# A nanobody against a SpoVT-AbrB domain-containing protein

The target is a SpoVT-AbrB domain-containing protein from the DPANN group.

Target sequence, possibly one domain of the protein: MIKMNEMTCVVCGKKAKKAKLRFQGYSVDGWKCPCGEEYFEPGQAQRILVLNKLRQQETTAKLGKVRSNLILRIPTDIADALGLKEGERVKLRVHDKNLCVSGA

Starting nanobody, numbered sequentially rather than by an antibody scheme: QVQLQESGGGLVQPGGSLRLSCAASGSTFSIDIMGWYRQDPGKGRELVALIESSGSRLYAGSVKGRFTISRDNAKNTVYLEMSSLKPEDTAVYYCNAIARIRPGRNEEFWGQGTQVTVSS

This is the structural model for those sequences.
């Protein structure tokens, strides 16, 4: 394997230079060759694919109840993609009839 | 709907080469991303390589420099040229596509998989 921070262009064979690129609506690290070819950093690009999939699907969940409070169990794939962790404080905001949950 | 058909897998010696192909059919859709994942038994699918319709590419670090992904947009076909194959490249390889089936709606599609075995 060539060094992890090198990218040889598959079209022209020259070493591509590190660059900030656009992938699926996000800025990502990668490499761009003078000939125009672009290569994405795979870890960042793969995380973006997961996030975009989650944004384009509608996930449903049943509300639970403990005493007088409603409980929403956040699916683990959503929690992982958003970086939410057990014990973490979150902000709750109401906008129209929507509840937004974000990190503190 | 998008259907993906893989071909080109097989048994090869270490250091050998294979070319995988995957053709998409079944609509006049816009396929944004095509590529390949691979899977060992009992594990999740691992990204190998992806390519956007623009030609921009993504390679896993384990295959960088050894594998080349390309696509023929006119045929809706993606290729994976695999060289310098190692026993650890042994896996079932799955074709993957992300297609716009209507404005604002993308869906992910998978092929049935093709076995690649690298063994002396």

Every structure here, and every verdict on binding, is computed rather than measured.

## Step 1: Leu50 to Met, Asn106 to Thr

The model estimates that Leu50 to Met with Asn106 to Thr greatly diminishes binding. In the starting design, Leu50 in CDR2 grazes the target's Leu49, while Asn106 in CDR3 rests against the target's Gln56 and hydrogen-bonds to it through the backbone. The variant cannot be placed reliably, so the cause is unclear. The starting design remains the incumbent.

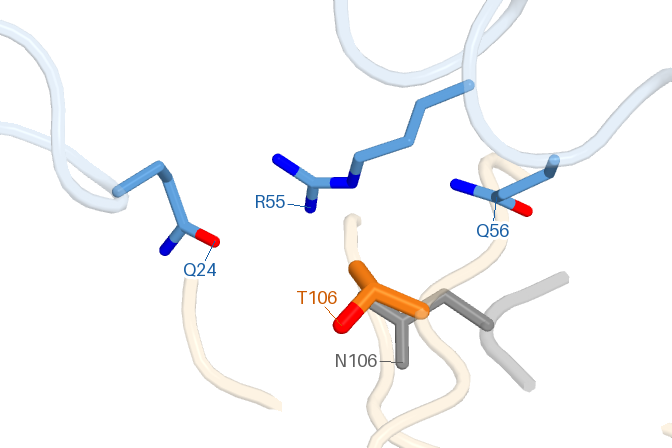
Asn106 to Thr near target Gln24, Arg55 and Gln56, with the old side chain gray, the new one orange and target residues blue. Here and below, any dashes link polar atoms that lie close in one sampled model; some don't hold up in repeat predictions, and the text doesn't count them.

## Step 2: Gly55 to Thr, Arg57 to Lys

The short version for Gly55 to Thr with Arg57 to Lys: likely much better binding. In CDR2, Gly55 only brushes the target's Glu37, whereas threonine lies against it and adds a backbone hydrogen bond to Glu38. Lys57 gives up arginine's contact with target Val10 but keeps the salt bridge to Glu37, the packing against Tyr39 and the backbone bonds to Glu38 and Phe40.

Such backbone pairing is how neighboring β-strands join, and extending it plausibly helps, though either mutation could be responsible. Both enter the new incumbent.

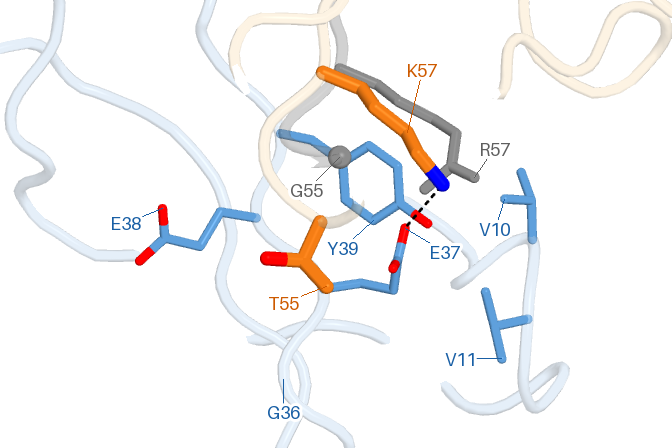
Arg57 to Lys and Gly55 to Thr beside target Val10, Glu37, Glu38 and Tyr39.

## Step 3: Ile33 to Ser, Leu58 to Phe

Ile33 to Ser with Leu58 to Phe is predicted to weaken binding sharply. Ile33 in CDR1 normally covers the target's Phe23 and Gln24, and Leu58 in CDR2 nestles among its Phe40, Pro42 and Ala45. No dependable complex emerges. Serine may remove useful nonpolar surface, or phenylalanine may crowd its site. Neither is kept.

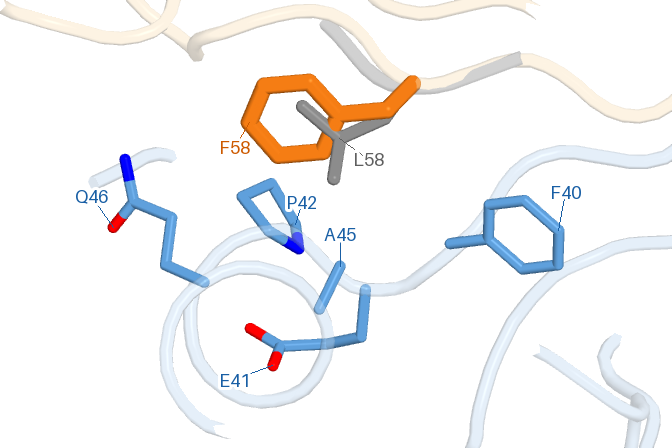
Leu58 to Phe beside target Phe40, Pro42 and Ala45.

## Step 4: Leu58 to Ile, Tyr59 to Met

In the prediction, Leu58 to Ile with Tyr59 to Met leaves the binder about as sticky as before. Isoleucine keeps leucine's partners and also reaches target Phe23. Tyr59 in CDR2 lies against the target's Met7 and Tyr39, while methionine only skims Tyr39 and Pro42. The gain and loss may cancel, or both may matter little. The incumbent stays.

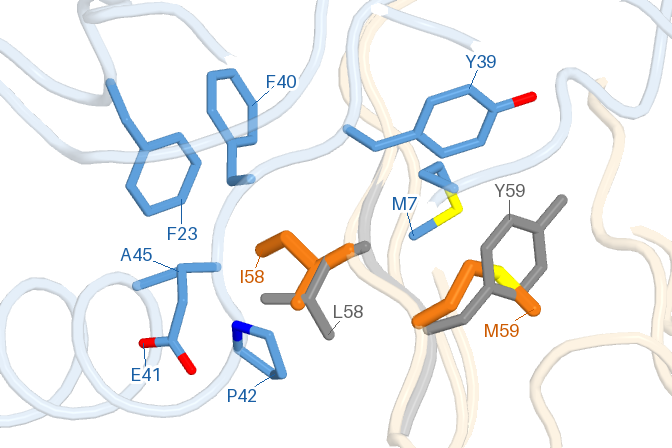
Leu58 to Ile and Tyr59 to Met among target Met7, Phe23, Tyr39, Phe40, Pro42 and Ala45.

## Step 5: Ile33 to Pro, Ser54 to Gly

The model estimates that Ile33 to Pro with Ser54 to Gly greatly reduces binding. Proline still meets target Gln24 but loses Phe23, and the binder's neighboring Asp32 loses its hydrogen bond to Gln24. In CDR2, glycine drops serine's faint contact with target Glu37. The disturbance in CDR1 looks the likelier cause, although glycine could also loosen its loop. Both are discarded.

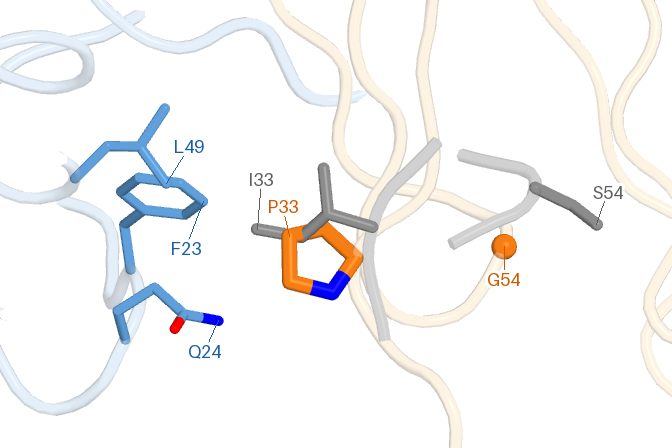
Ile33 to Pro and Ser54 to Gly, shown with target Phe23, Gln24 and Leu49.

## Step 6: Leu50 to Phe, Tyr59 to Asn

The short version for Leu50 to Phe with Tyr59 to Asn: likely much worse binding. Where Leu50 hardly reaches the target, phenylalanine presses against its Phe23, Phe40, Ala45 and Leu49. Meanwhile, the small, polar Asn59 abandons target Met7 and Tyr39 and just grazes Pro42. That loss may outweigh the added packing, or the new ring may fit awkwardly despite its contacts. The incumbent is unchanged.

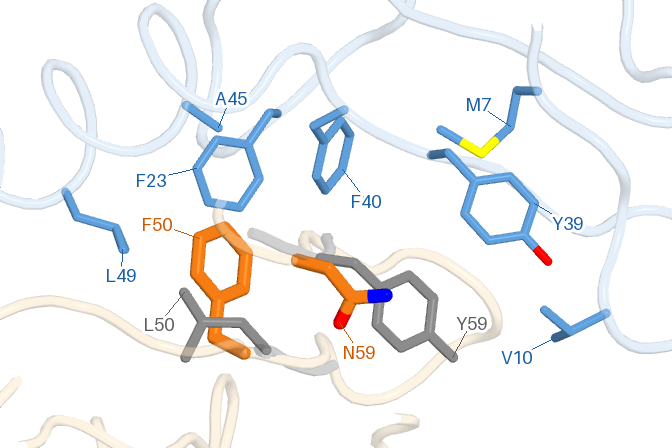
Leu50 to Phe and Tyr59 to Asn among target Met7, Phe23, Tyr39, Phe40, Ala45 and Leu49.

## Step 7: Tyr59 to Leu, Glu108 to Asp

Tyr59 to Leu with Glu108 to Asp has little predicted effect on binding. Leucine holds on to target Tyr39 but not Met7. In CDR3, the shorter aspartate preserves glutamate's salt bridge to target Lys53. A nonpolar side chain at 59 and an acid at 108 appear sufficient, but the pair is not carried forward.

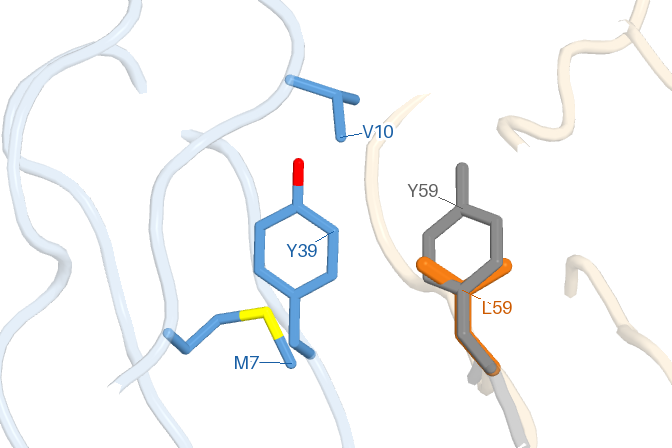
Tyr59 to Leu beside target Met7, Val10 and Tyr39.

## Step 8: Glu52 to Gly, Gly104 to Gln

As modelled, Glu52 to Gly with Gly104 to Gln renders the binder far less sticky. Glu52 in CDR2 lies against target Phe23 and hydrogen-bonds to Gln24, and glycine has no side chain for either job. Gly104 in CDR3 has only a glancing contact with target Gln56, though its flexibility may matter to the loop. With no trustworthy structure, these remain guesses, and both mutations are dropped.

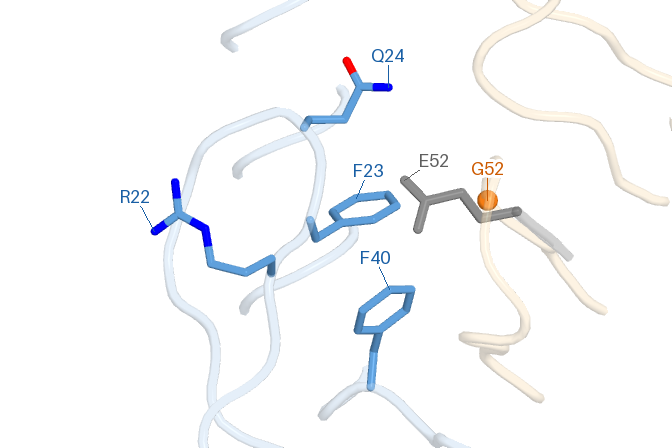
Glu52 to Gly beside target Phe23, Gln24 and Phe40.

## Step 9: Glu52 to Tyr, Tyr59 to Ile

The model estimates that Glu52 to Tyr with Tyr59 to Ile strongly diminishes binding. Tyr52 meets target Phe23 and Phe40, but the hydrogen bonds to Gln24 from both position 52 and the binder's Asp32 disappear. Ile59 only brushes target Met4, Tyr39 and Pro42. A rigid ring at 52 may unsettle the fit around Gln24. The incumbent holds.

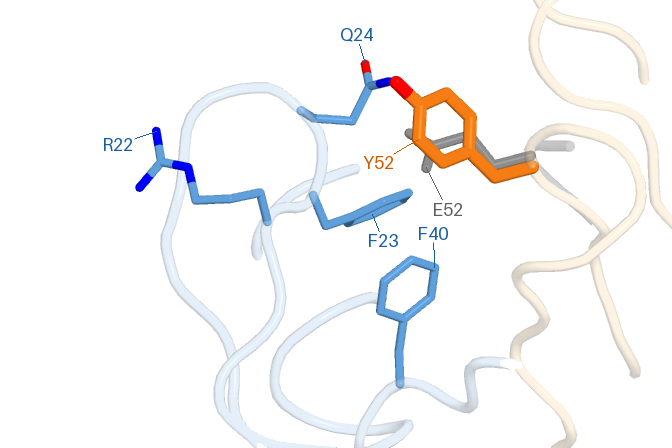
Glu52 to Tyr beside target Phe23, Gln24 and Phe40.

## Step 10: Ser54 to Pro, Leu58 to Val

The short version for Ser54 to Pro with Leu58 to Val: likely better binding. Proline, like serine, just grazes target Glu37, and valine keeps leucine's contacts with Phe40, Pro42 and Ala45. Elsewhere, the binder's Ile98 gains contact with target Leu49, while its Lys64 loses Met4.

These small shifts do not clearly explain the gain. Proline may stiffen the CDR2 turn, and β-branched valine generally suits a strand. Both join the incumbent.

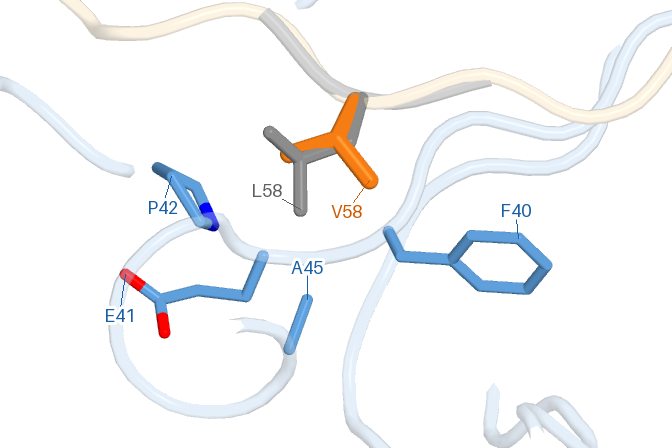
Leu58 to Val beside target Phe40, Pro42 and Ala45.

## Step 11: Pro54 to Asn, Asn106 to Met

Pro54 to Asn with Asn106 to Met is expected to leave binding about the same. Position 54 remains at the fringe of target Glu37, so proline seems dispensable. Met106 adds packing against target Gln56 and retains the hydrogen bond, which comes from the binder's backbone and needs no polar side chain. Neither is adopted.

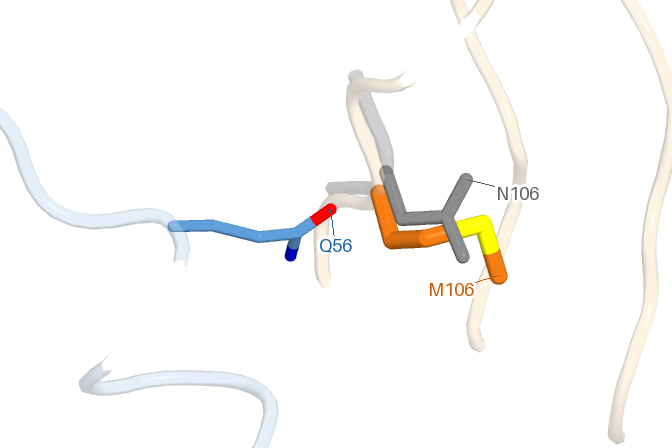
Asn106 to Met beside target Gln56.

## Step 12: Ser56 to Pro, Val58 to Gly

In the prediction, Ser56 to Pro with Val58 to Gly makes the binder much less sticky. In CDR2, proline touches target Glu38 and Phe40 but loses serine's hydrogen bond to Glu38. Glycine lets go of target Pro42 and Ala45 and scarcely reaches Phe40. The binder shifts, and its Thr55 loses the backbone bond to Glu38. Proline and glycine both tend to disfavor strands, so either could disrupt the pairing. Both are rejected.

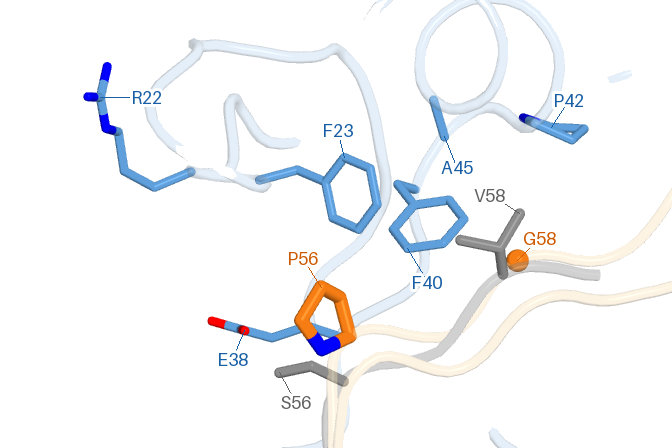
Ser56 to Pro and Val58 to Gly beside target Glu38, Phe40, Pro42 and Ala45.

## Step 13: Thr55 to Lys, Tyr59 to Ile

The model estimates that Thr55 to Lys with Tyr59 to Ile leaves binding roughly unchanged. Lysine preserves threonine's contacts with target Gly36 and Glu37 and its backbone bond to Glu38, adding a hydrogen bond to the backbone of Cys35. Isoleucine keeps target Tyr39 but loses Met7. Its acceptance here casts suspicion on Tyr52 in step 9, though the backgrounds differ. The incumbent stays.

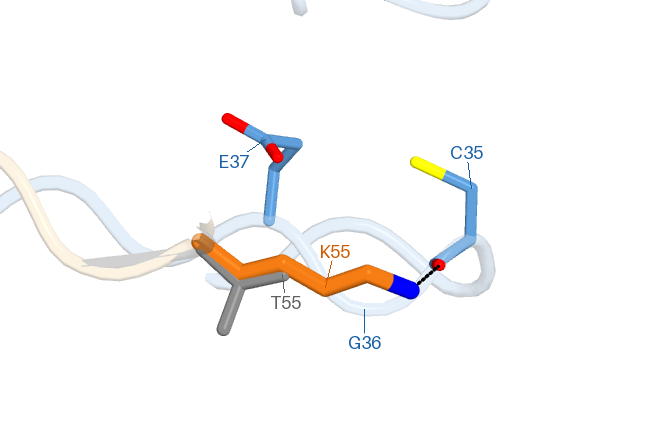
Thr55 to Lys beside target Cys35, Gly36 and Glu37.

## Step 14: Ser56 to Asp, Ile98 to Phe

The short version for Ser56 to Asp with Ile98 to Phe: likely far worse binding. Aspartate puts a negative charge where serine hydrogen-bonds to the target's acidic Glu38. Phenylalanine adds bulk where Ile98 in CDR3 already meets target Leu49. Repulsion and crowding are both plausible, but there is no reliable complex to inspect. Neither mutation is retained.

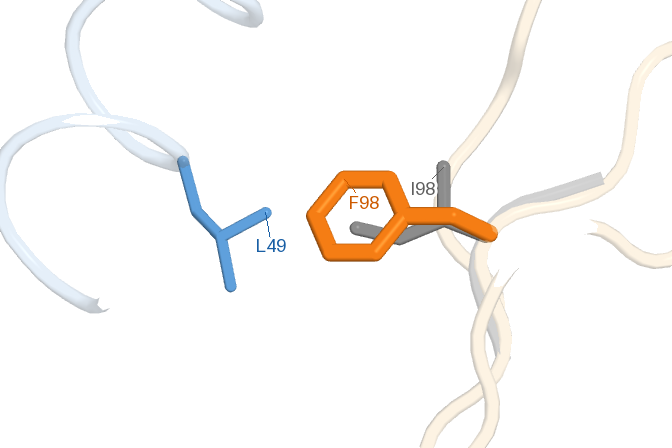
Ile98 to Phe beside target Leu49, with the variant laid onto the incumbent's pose.

## Step 15: Ile33 to Phe, Lys57 to His

Ile33 to Phe with Lys57 to His is predicted to weaken binding severely. The model finds no convincing placement. Histidine is shorter than lysine and mostly uncharged at neutral pH, so it probably cannot sustain the salt bridge to target Glu37. Phenylalanine may also be too large for isoleucine's place against target Phe23 and Gln24. The incumbent stands.

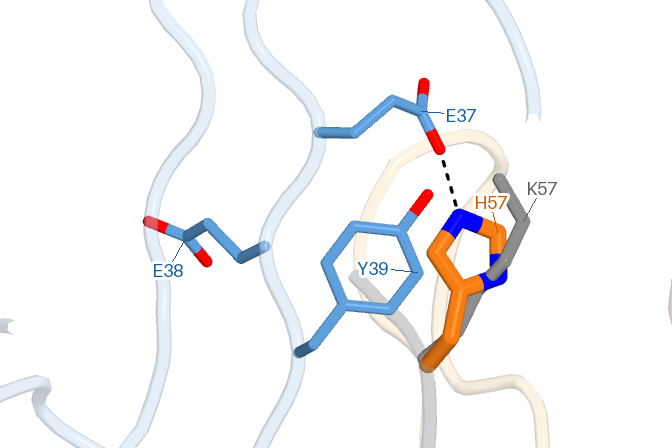
Lys57 to His beside target Glu37, Glu38 and Tyr39.

## Step 16: Glu52 to Trp, Val58 to Glu

As computed, Glu52 to Trp with Val58 to Glu renders the binder far less sticky. No bound arrangement is credible. Tryptophan brings another bulky ring to the site by target Phe23 and Gln24, while glutamate puts a charge where valine meets the nonpolar Phe40, Pro42 and Ala45. Either could account for the loss, and both are set aside.

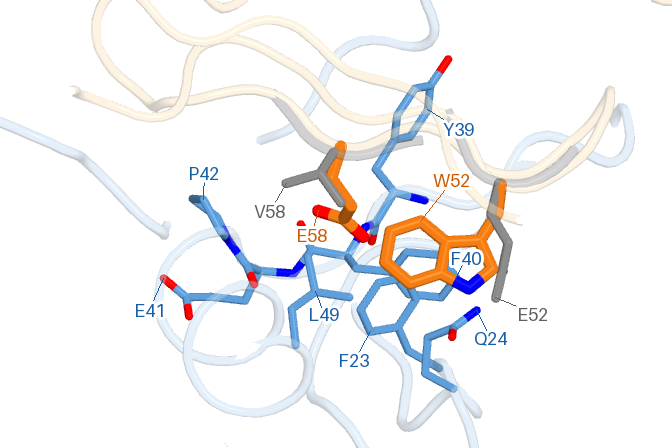
Glu52 to Trp and Val58 to Glu near target Phe23, Gln24, Phe40 and Pro42, with the variant laid onto the incumbent's pose.

## Step 17: Lys57 to Ile, Val58 to Ile

The model estimates that Lys57 to Ile with Val58 to Ile greatly diminishes binding. The variant's position on the target is uncertain. Since Ile58 is tolerated in step 4, the likelier cause is Ile57, which cannot form lysine's salt bridge to target Glu37. The incumbent is kept.

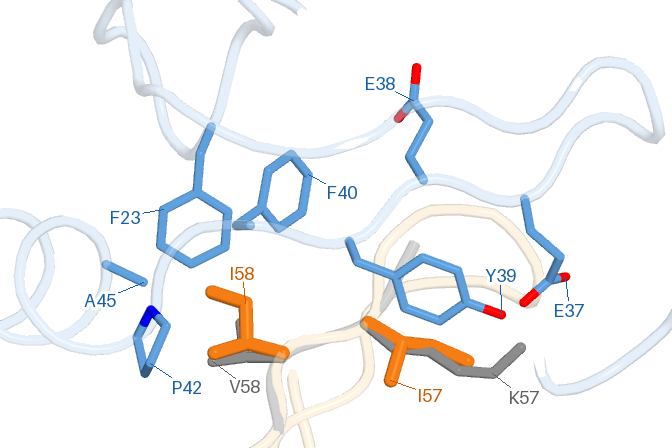
Val58 to Ile and Lys57 to Ile near target Glu37, Tyr39, Phe40 and Pro42, with the variant laid onto the incumbent's pose.

## Step 18: Glu52 to Met, Arg105 to His

The short version for Glu52 to Met with Arg105 to His: likely little change in binding. Methionine loses the hydrogen bond to target Gln24 but lies against Phe23 and Phe40, while the binder's Ile33 slips off Phe23. In CDR3, histidine trades arginine's hydrogen bond to the backbone of target Gln56 for a slight touch. Neither bond seems essential, perhaps because methionine's packing compensates. The pair is not adopted.

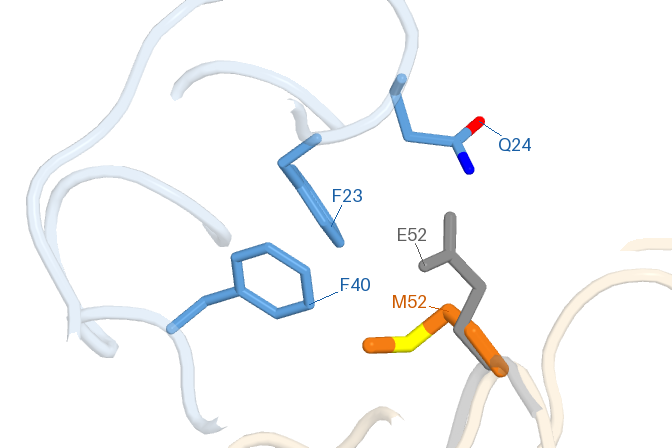
Glu52 to Met beside target Phe23, Gln24 and Phe40.

## What this target wants from a binder

The best design is the incumbent from step 10, carrying Ser54 to Pro, Gly55 to Thr, Arg57 to Lys and Leu58 to Val. It is predicted to bind far better than the starting nanobody, with moderate confidence in the modelled interface.

Final sequence: QVQLQESGGGLVQPGGSLRLSCAASGSTFSIDIMGWYRQDPGKGRELVALIESPTSKVYAGSVKGRFTISRDNAKNTVYLEMSSLKPEDTAVYYCNAIARIRPGRNEEFWGQGTQVTVSS

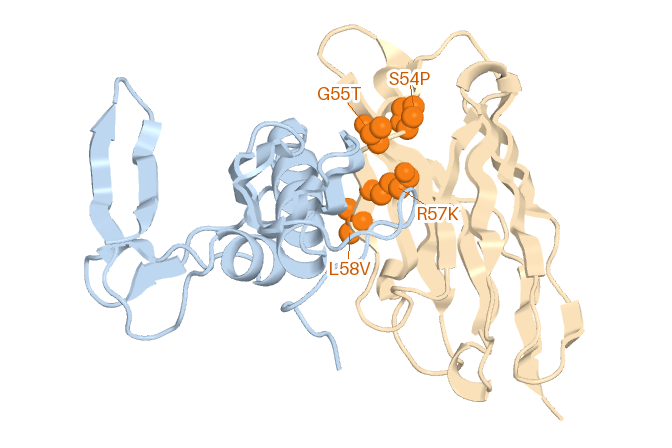
The final complex, with the target pale blue, the binder pale orange and side chains that differ from the start as orange spheres.

Because every step pairs mutations, preferences at single positions are inferences. Above all, the predictions favor a CDR2 that pairs backbone to backbone with the target strand at Glu38 and Phe40. Along it, they favor threonine or lysine at binder position 55, a small hydrogen-bonding serine at 56, and a long, positive side chain at 57 for target Glu37. Position 58 suits valine, leucine or isoleucine against target Phe40, Pro42 and Ala45, and 59 accepts tyrosine or a sizable nonpolar residue near target Tyr39.

Around target Phe23 and Gln24, the predictions favor keeping the binder's Asp32 and Ile33, with a flexible, medium-sized glutamate or methionine at 52. Along the target's helix, the best design sets Ile98 against Leu49, an acid at 108 against Lys53, and the backbone of 106 against Gln56.

The predictions argue against large rings at binder positions 33, 50, 52, 58 and 98, against proline at 56 or glycine at 58, against an acid at either, and against removing the positive charge at 57.